# Mutations in a minibinder against an Enterobacteriaceae glycoside hydrolase family protein

The target was a glycoside hydrolase family protein from Enterobacteriaceae, or possibly one domain of it.

Target sequence: MDIKTRLIDYEGSRAYQTRMGYFRNNKYYPYKDSEGLLTVGFGHKVLQGENFNNGITEIDAIRLLEKDIAIAENQLTKL

Starting binder sequence: MSNLLEAALEAIEILAEENDSPEFYRILEELRKAYEESEGMSEEEQFRIARSALKEALREIEEREKAQ

Computed backbone of the complex, before any changes:
Amino acid sequence: MDIKTRLIDYEGSRAYQTRMGYFRNNKYYPYKDSEGLLTVGFGHKVLQGENFNNGITEIDAIRLLEKDIAIAENQLTKL
Amino acid sequence: MSNLLEAALEAIEILAEENDSPEFYRILEELRKAYEESEGMSEEEQFRIARSALKEALREIEEREKAQ
Repeated sequence: MDIKTRLIDYEGSRAYQTRMGYFRNNKYYPYKDSEGLLTVGFGHKVLQGENFNNGITEIDAIRLLEKDIAIAENQLTKL
Repeated sequence: MSNLLEAALEAIEILAEENDSPEFYRILEELRKAYEESEGMSEEEQFRIARSALKEALREIEEREKAQ
């Protein structure tokens, strides 16, 4: 499967978010994914107590993704 | 692959296309190769590689913003 084609067709992709208005003015705004989960940026599921309603920059979205991966990596190393 | 690894690929792909820069294309190609060659690679190692790629990309973005 071509990764570029997959990104274009991916619900929640940047192309999808742009078309729906969830990515605008160079900011990512929260939206509900197909499962009804509040999501922002590159797949970050909004946690209780977080508020991204004013939008986040692409750098912030990438930082959130890096943090989410770091949490997942750390969970794999626990006993 | 997990959704986190796929999100990392998307993020780097977007950065490479937006900046049209050898550095972002290099990061993208290295991440793609790791993704395709993940047989025998632990999920922890896959996450570590994806994290490293994102960190490198973030550093490059910050350097480009300072240069403006």

All structures and binding outcomes were computed predictions, and none came from experiment.

## L4A/A11Q/E18D/F47Y

This mutant was inferior by the score to the starting design, which remained the current lead. Binder A4 kept target I69 but no longer reached D68, while Y47 retained the partners of F47. Binder Q11 added a hydrogen bond to target E58, and D18 preserved the salt bridge to target R14. No single cause stood out.

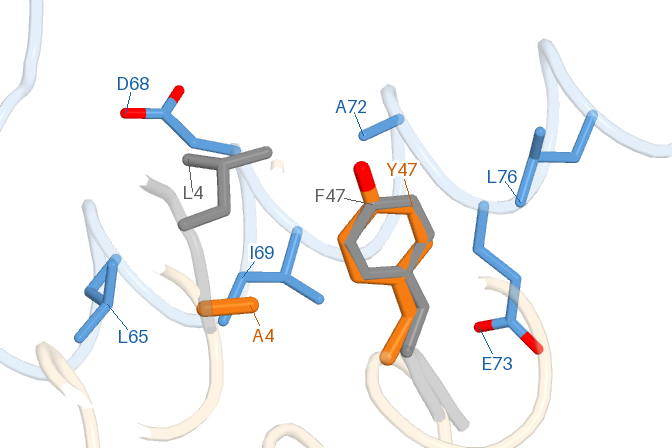
Binder F47Y and L4A near target D68, I69 and L76, with old side chains gray, new ones orange and target residues blue. Dashes in these pictures mark polar contacts in a single prediction; the discussion ignores those that don't recur across predictions.

## L4H/A11W/F47Y/R51V

These mutations were predicted to be severely damaging and were discarded. The binder could not be placed reliably, so its new contacts were unknown. Valine cannot form the salt bridges that binder R51 made with target E66 and E73, and tryptophan may have been too large beside target F42.

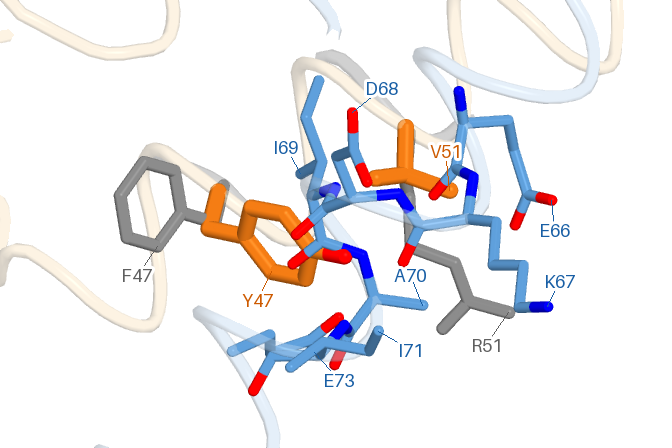
Binder F47Y and R51V, superimposed on the earlier pose, near target E66, I69 and E73.

## L4A/L15F/E17P/R48H

By the score, this mutant was inferior. Binder A4 again lost target D68, although F15 reached target E58 and H48 hydrogen-bonded to target E73. Proline may have distorted the binder's first helix, consistent with the lost salt bridge between binder E18 and target R14.

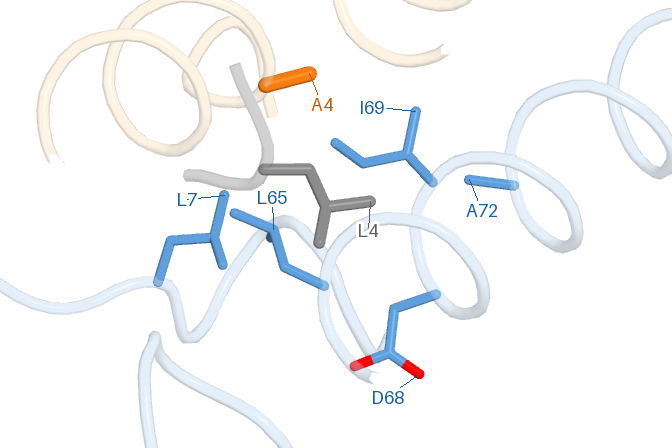
Binder L4A near target L65, D68 and I69.

## R51A/I61L

The pair was superior by the score and became the current lead. Binder A51 gave up the salt bridges to target E66 and E73, but binder K55 now paired with E66 and R48 contacted E73, perhaps compensating. Binder L61 lay against target I59, as isoleucine had. The contacts did not clearly explain the gain.

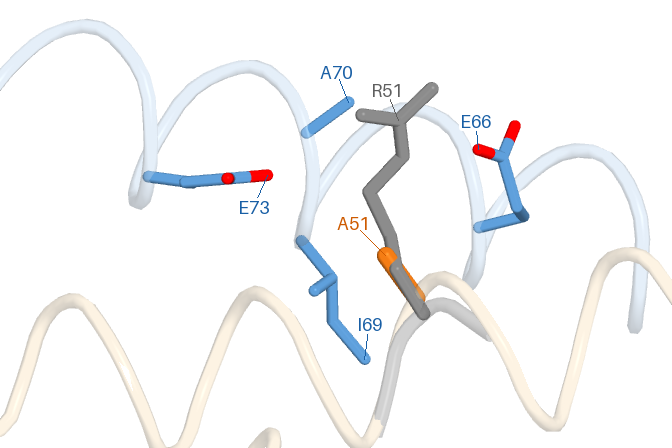
Binder R51A near target E66, I69 and E73.

## G40E/E44R/A51R

This combination was predicted to be tolerated, without benefit, and was not kept. Restored binder R51 regained its salt bridges to target E66 and E73 while binder K55 lost its own, possibly an even exchange. Binder R44 touched target L76 and T77 as glutamate had, and loop position 40 made no stable contact.

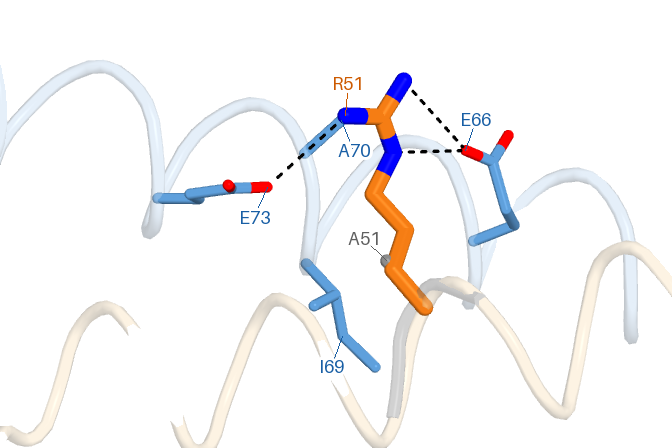
Binder A51R near target E66, A70 and E73.

## F47L/A51R

The mutant was comparable by the score, leaving the current lead unchanged. Binder L47 kept target I69, A72 and E73 but lost L76, and R51 again replaced binder K55 in pairing with target E66. A smaller hydrophobic side chain thus appeared adequate at position 47.

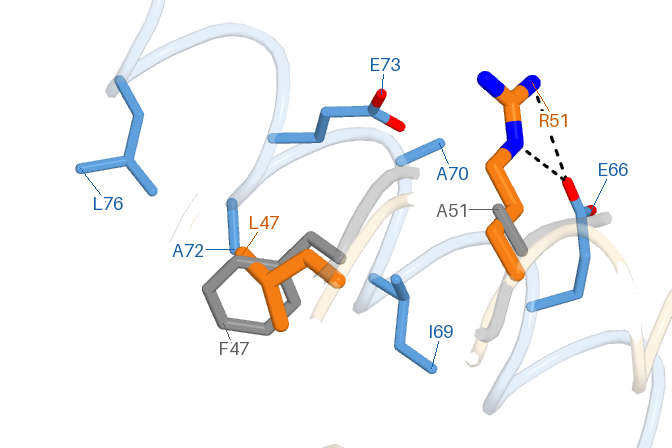
Binder F47L and A51R near target E66, I69, E73 and L76.

## L4W/A11P/E44M/L61F

This set was far inferior by the score. Binder W4 lost target D68, whereas M44 and F61 kept their predecessors' partners. Binder P11 still met target F42, but nearby binder A7 lost target F42 and L65, suggesting that proline or the bulky tryptophan disturbed the first helix.

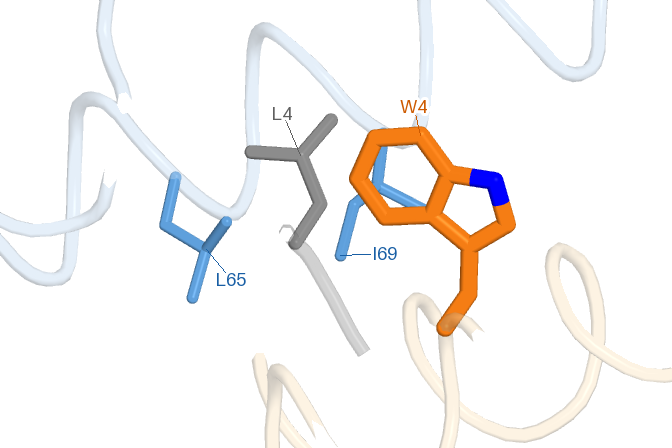
Binder L4W near target L65 and I69, with the old binder superimposed on the new pose.

## A16V/E44R/A51R

Predicted to be advantageous, these mutations were carried into the current lead. Binder R51 recovered its salt bridges to target E66 and E73 as binder K55 and R48 lost theirs, and R44 kept target L76 and T77. E44R/A51R had been neutral alongside G40E, which hinted at a role for V16, although it made no stable target contact.

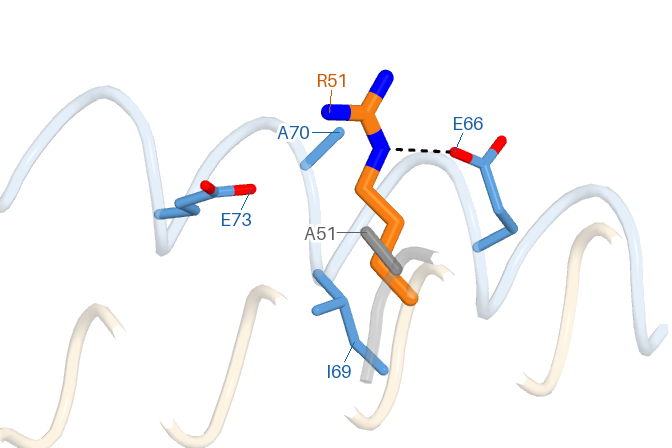
Binder A51R beside target E66, A70 and E73.

## R44A/F47R/L61I

Severe damage was predicted for this mutant. Binder A44 lost target L76 and T77, and R47 lost target A72 and E73, while I61 kept target I59. A charged side chain at position 47 probably suited this largely nonpolar patch poorly, though its effect was not isolated.

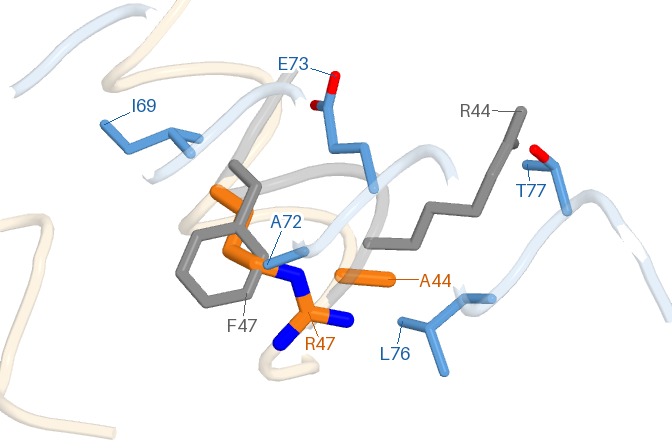
Binder F47R and R44A near target I69, A72, L76 and T77.

## A8M/A11E

The double mutant was far inferior by the score and yielded no reliable binding geometry. Binder A8 had only grazed target L65 and I69, and A11 had rested against target F42. Added bulk and a partly buried charge may have prevented the helix from seating.

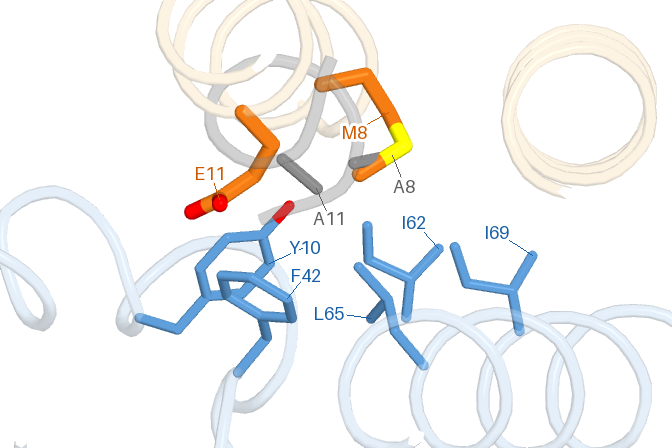
Binder A11E and A8M near target F42, L65 and I69.

## L4W/I14K/E18T/L61M

These mutations were predicted to be strongly damaging, even though binder W4 and M61 touched more of the target. Binder T18 exchanged the salt bridge with target R14 for a hydrogen bond to target E58. Binder K14 placed a positive charge against target R14 and F42, a plausibly unfavorable replacement for isoleucine.

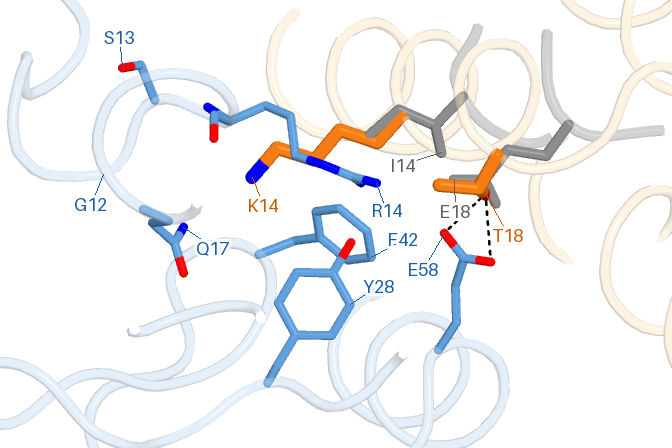
Binder I14K and E18T near target R14, F42 and E58.

## I14T/R51Y

Relative to the current lead, this pair was inferior by the score. Binder T14 only brushed target R14 and F42, and Y51 stayed against target E66 and A70 without forming salt bridges. Reduced nonpolar packing, lost charge pairing or both could have contributed.

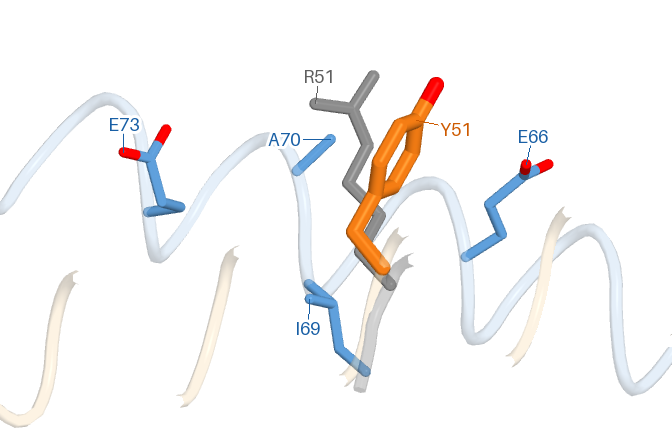
Binder R51Y near target E66, A70 and E73.

## L4M/I14T/E43D/K55D

The combination was predicted to be damaging. Binder M4 gained target D68, but T14 lost target F42 and the shorter D43 scarcely reached target L76. Binder D55 put a negative charge beside target E66, where lysine had been complementary, probably adding repulsion.

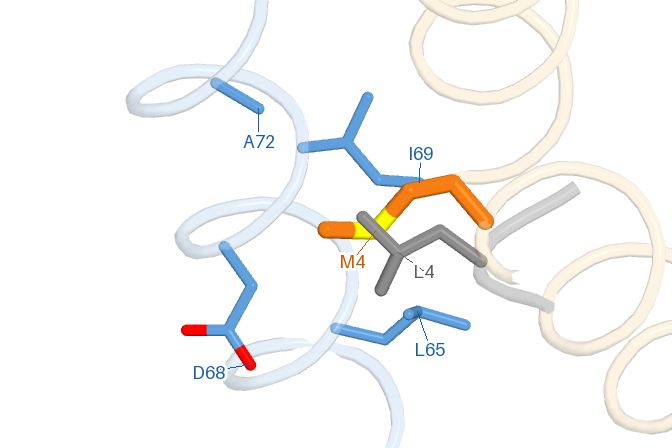
Binder L4M near target D68 and I69.

## E18M/R44M/R51K

This mutant proved inferior by the score. Binder M18 lost the salt bridge to target R14, and K51 paired with target E73 but no longer with E66. Binder M44 kept target L76 and T77 and added E73, so reduced charge pairing seemed the likelier cause.

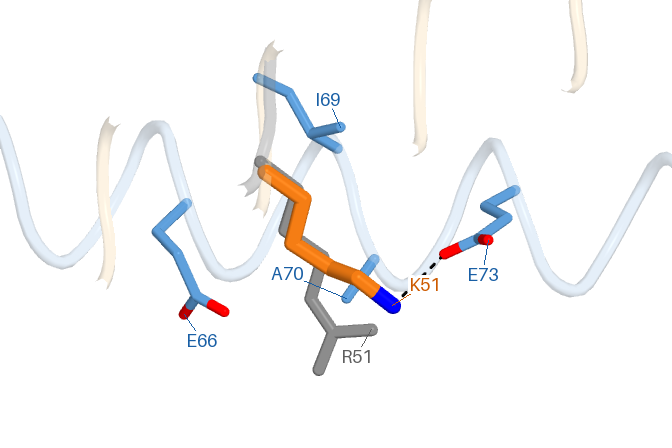
Binder R51K near target E66 and E73.

## I14P/R48T/R51H

By the score, this set was far inferior. Binder P14 lost target F42, and binder E10 lost its hydrogen bond to the target R14 backbone, consistent with a distorted helix. Binder H51 replaced the salt bridges to target E66 and E73 with hydrogen bonds, and T48 also hydrogen-bonded to E73.

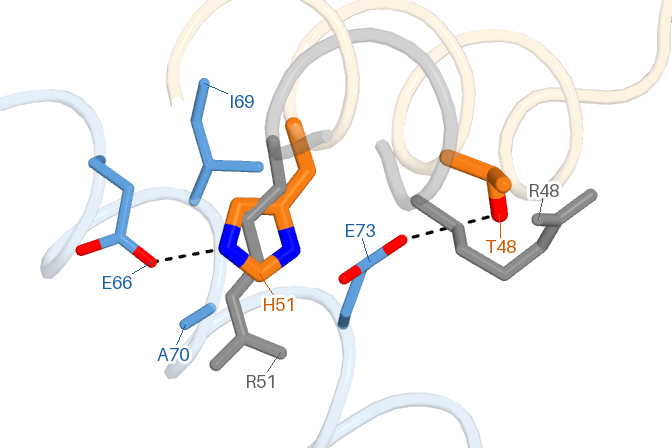
Binder R51H and R48T near target E66 and E73.

## L5F/Y35E/F47L/K66A

These mutations were predicted to be advantageous, and the mutant became the current lead. Binder L47 again lost target L76, and positions 5, 35 and 66 had no stable target contact before or after. Elsewhere, binder E13 and V16 gained target T5, and I14 gained target L7. The binder may have settled closer to this N-terminal loop, but no single mutation could be credited.

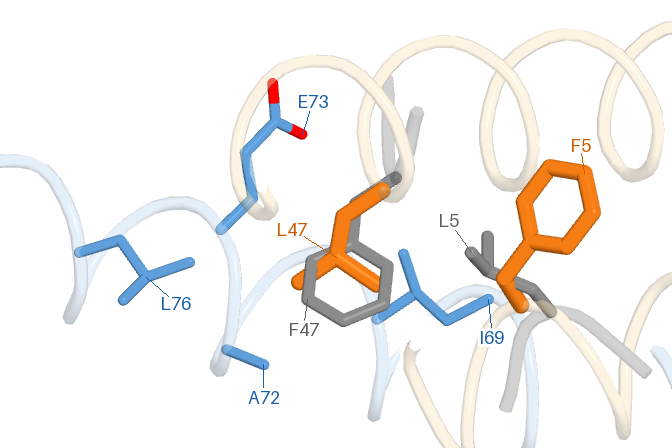
Binder F47L and L5F with target I69, A72, E73 and L76.

## E18M/Y25H/R32S

The triple mutant was inferior by the score. Binder M18 gave up the salt bridge to target R14, H25 lost target I3, and S32 lost the hydrogen bond to the target K4 backbone. The new contacts with target T5 and L7 also disappeared, suggesting a looser predicted hold on that loop.

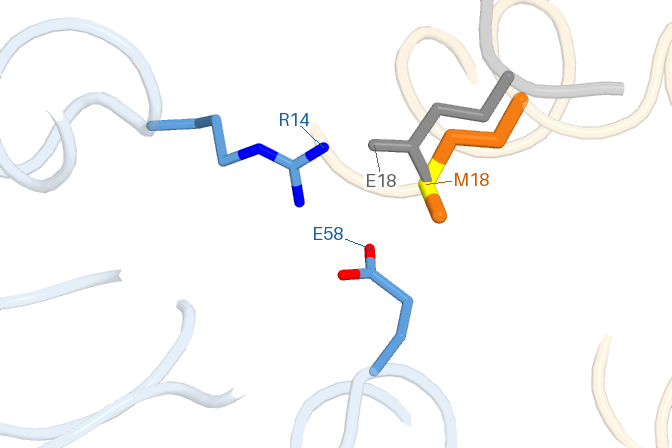
Binder E18M near target R14 and E58.

## E10R/E13I

This pair was predicted to be severely damaging. Binder R10 lost the hydrogen bonds to target Y10 and the R14 backbone, plausibly because arginine cannot replace glutamate as an acceptor. Binder I13 lost target T5 and L7, and neighboring contacts with that loop also disappeared.

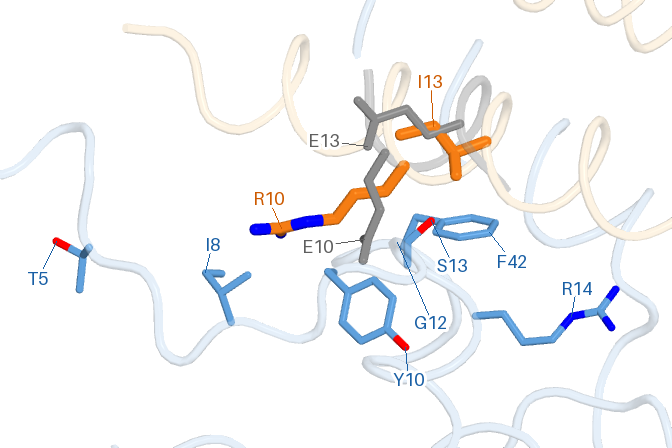
Binder E10R and E13I near target T5, Y10, S13 and R14.

## A8S/E29K/L54Q

These mutations were predicted to be tolerated, with no gain, and were not adopted. Binder S8 only grazed the target, like alanine, and K29 lost target I3. Binder Q54 kept target L65 and E66 and added I62, suggesting that a polar side chain of similar size could substitute for leucine.

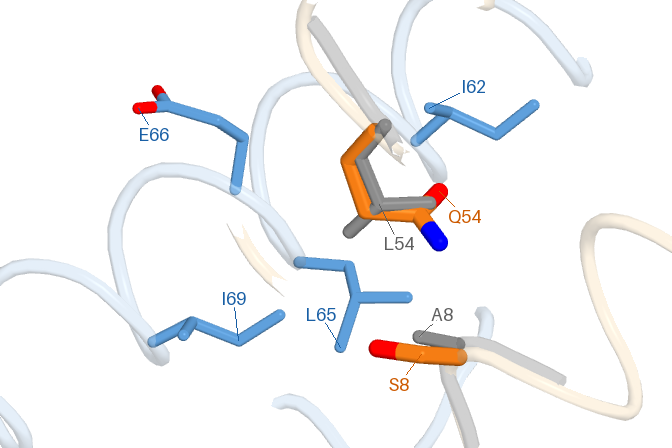
Binder L54Q and A8S near target I62, L65 and E66.

## L5F/A16V/Y35E/E44R/F47L/I61L/K66A

The best design carried these net mutations, with R51 removed and later restored. It was far superior by the score to the starting design, and its interface was predicted with confidence.

Final binder sequence: MSNLFEAALEAIEILVEENDSPEFYRILEELRKAEEESEGMSEREQLRIARSALKEALRELEEREAAQ

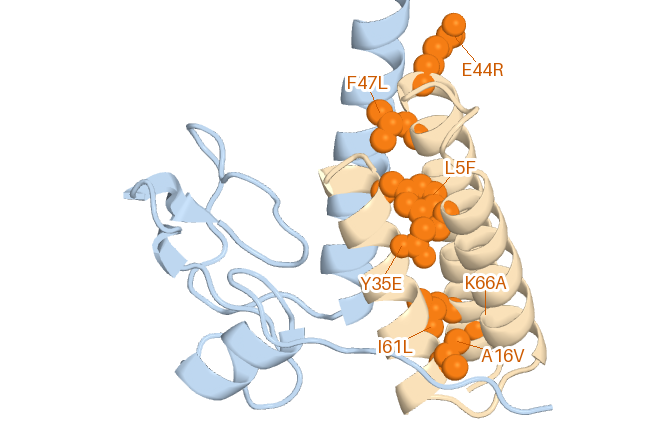
The final complex, with the target pale blue, the binder pale orange and side chains that differ from the start as orange spheres.

On the binder's first helix, the predictions favored small A11 and hydrophobic I14 against target F42, E10 hydrogen-bonding to target Y10 and the R14 backbone, and E18 pairing with target R14. They also favored engaging the target's I3 to L7 loop through binder E13, V16, Y25 and R32.

On the third helix, they favored leucine or phenylalanine at position 47 against target I69 and A72, and basic side chains facing target E66 and E73, although R51 itself was dispensable when its neighbors took over. Binder L58 and L61 covered the nonpolar patch at target I59 and I62, and binder E62 paired with target R63.

The predictions disfavored mutants with proline in the first helix, replacements of binder L4, larger side chains at 11, polar ones at 14, arginine at 10 or 47, or aspartate at 55. Because mutations were always made in groups, each positional preference remained an inference.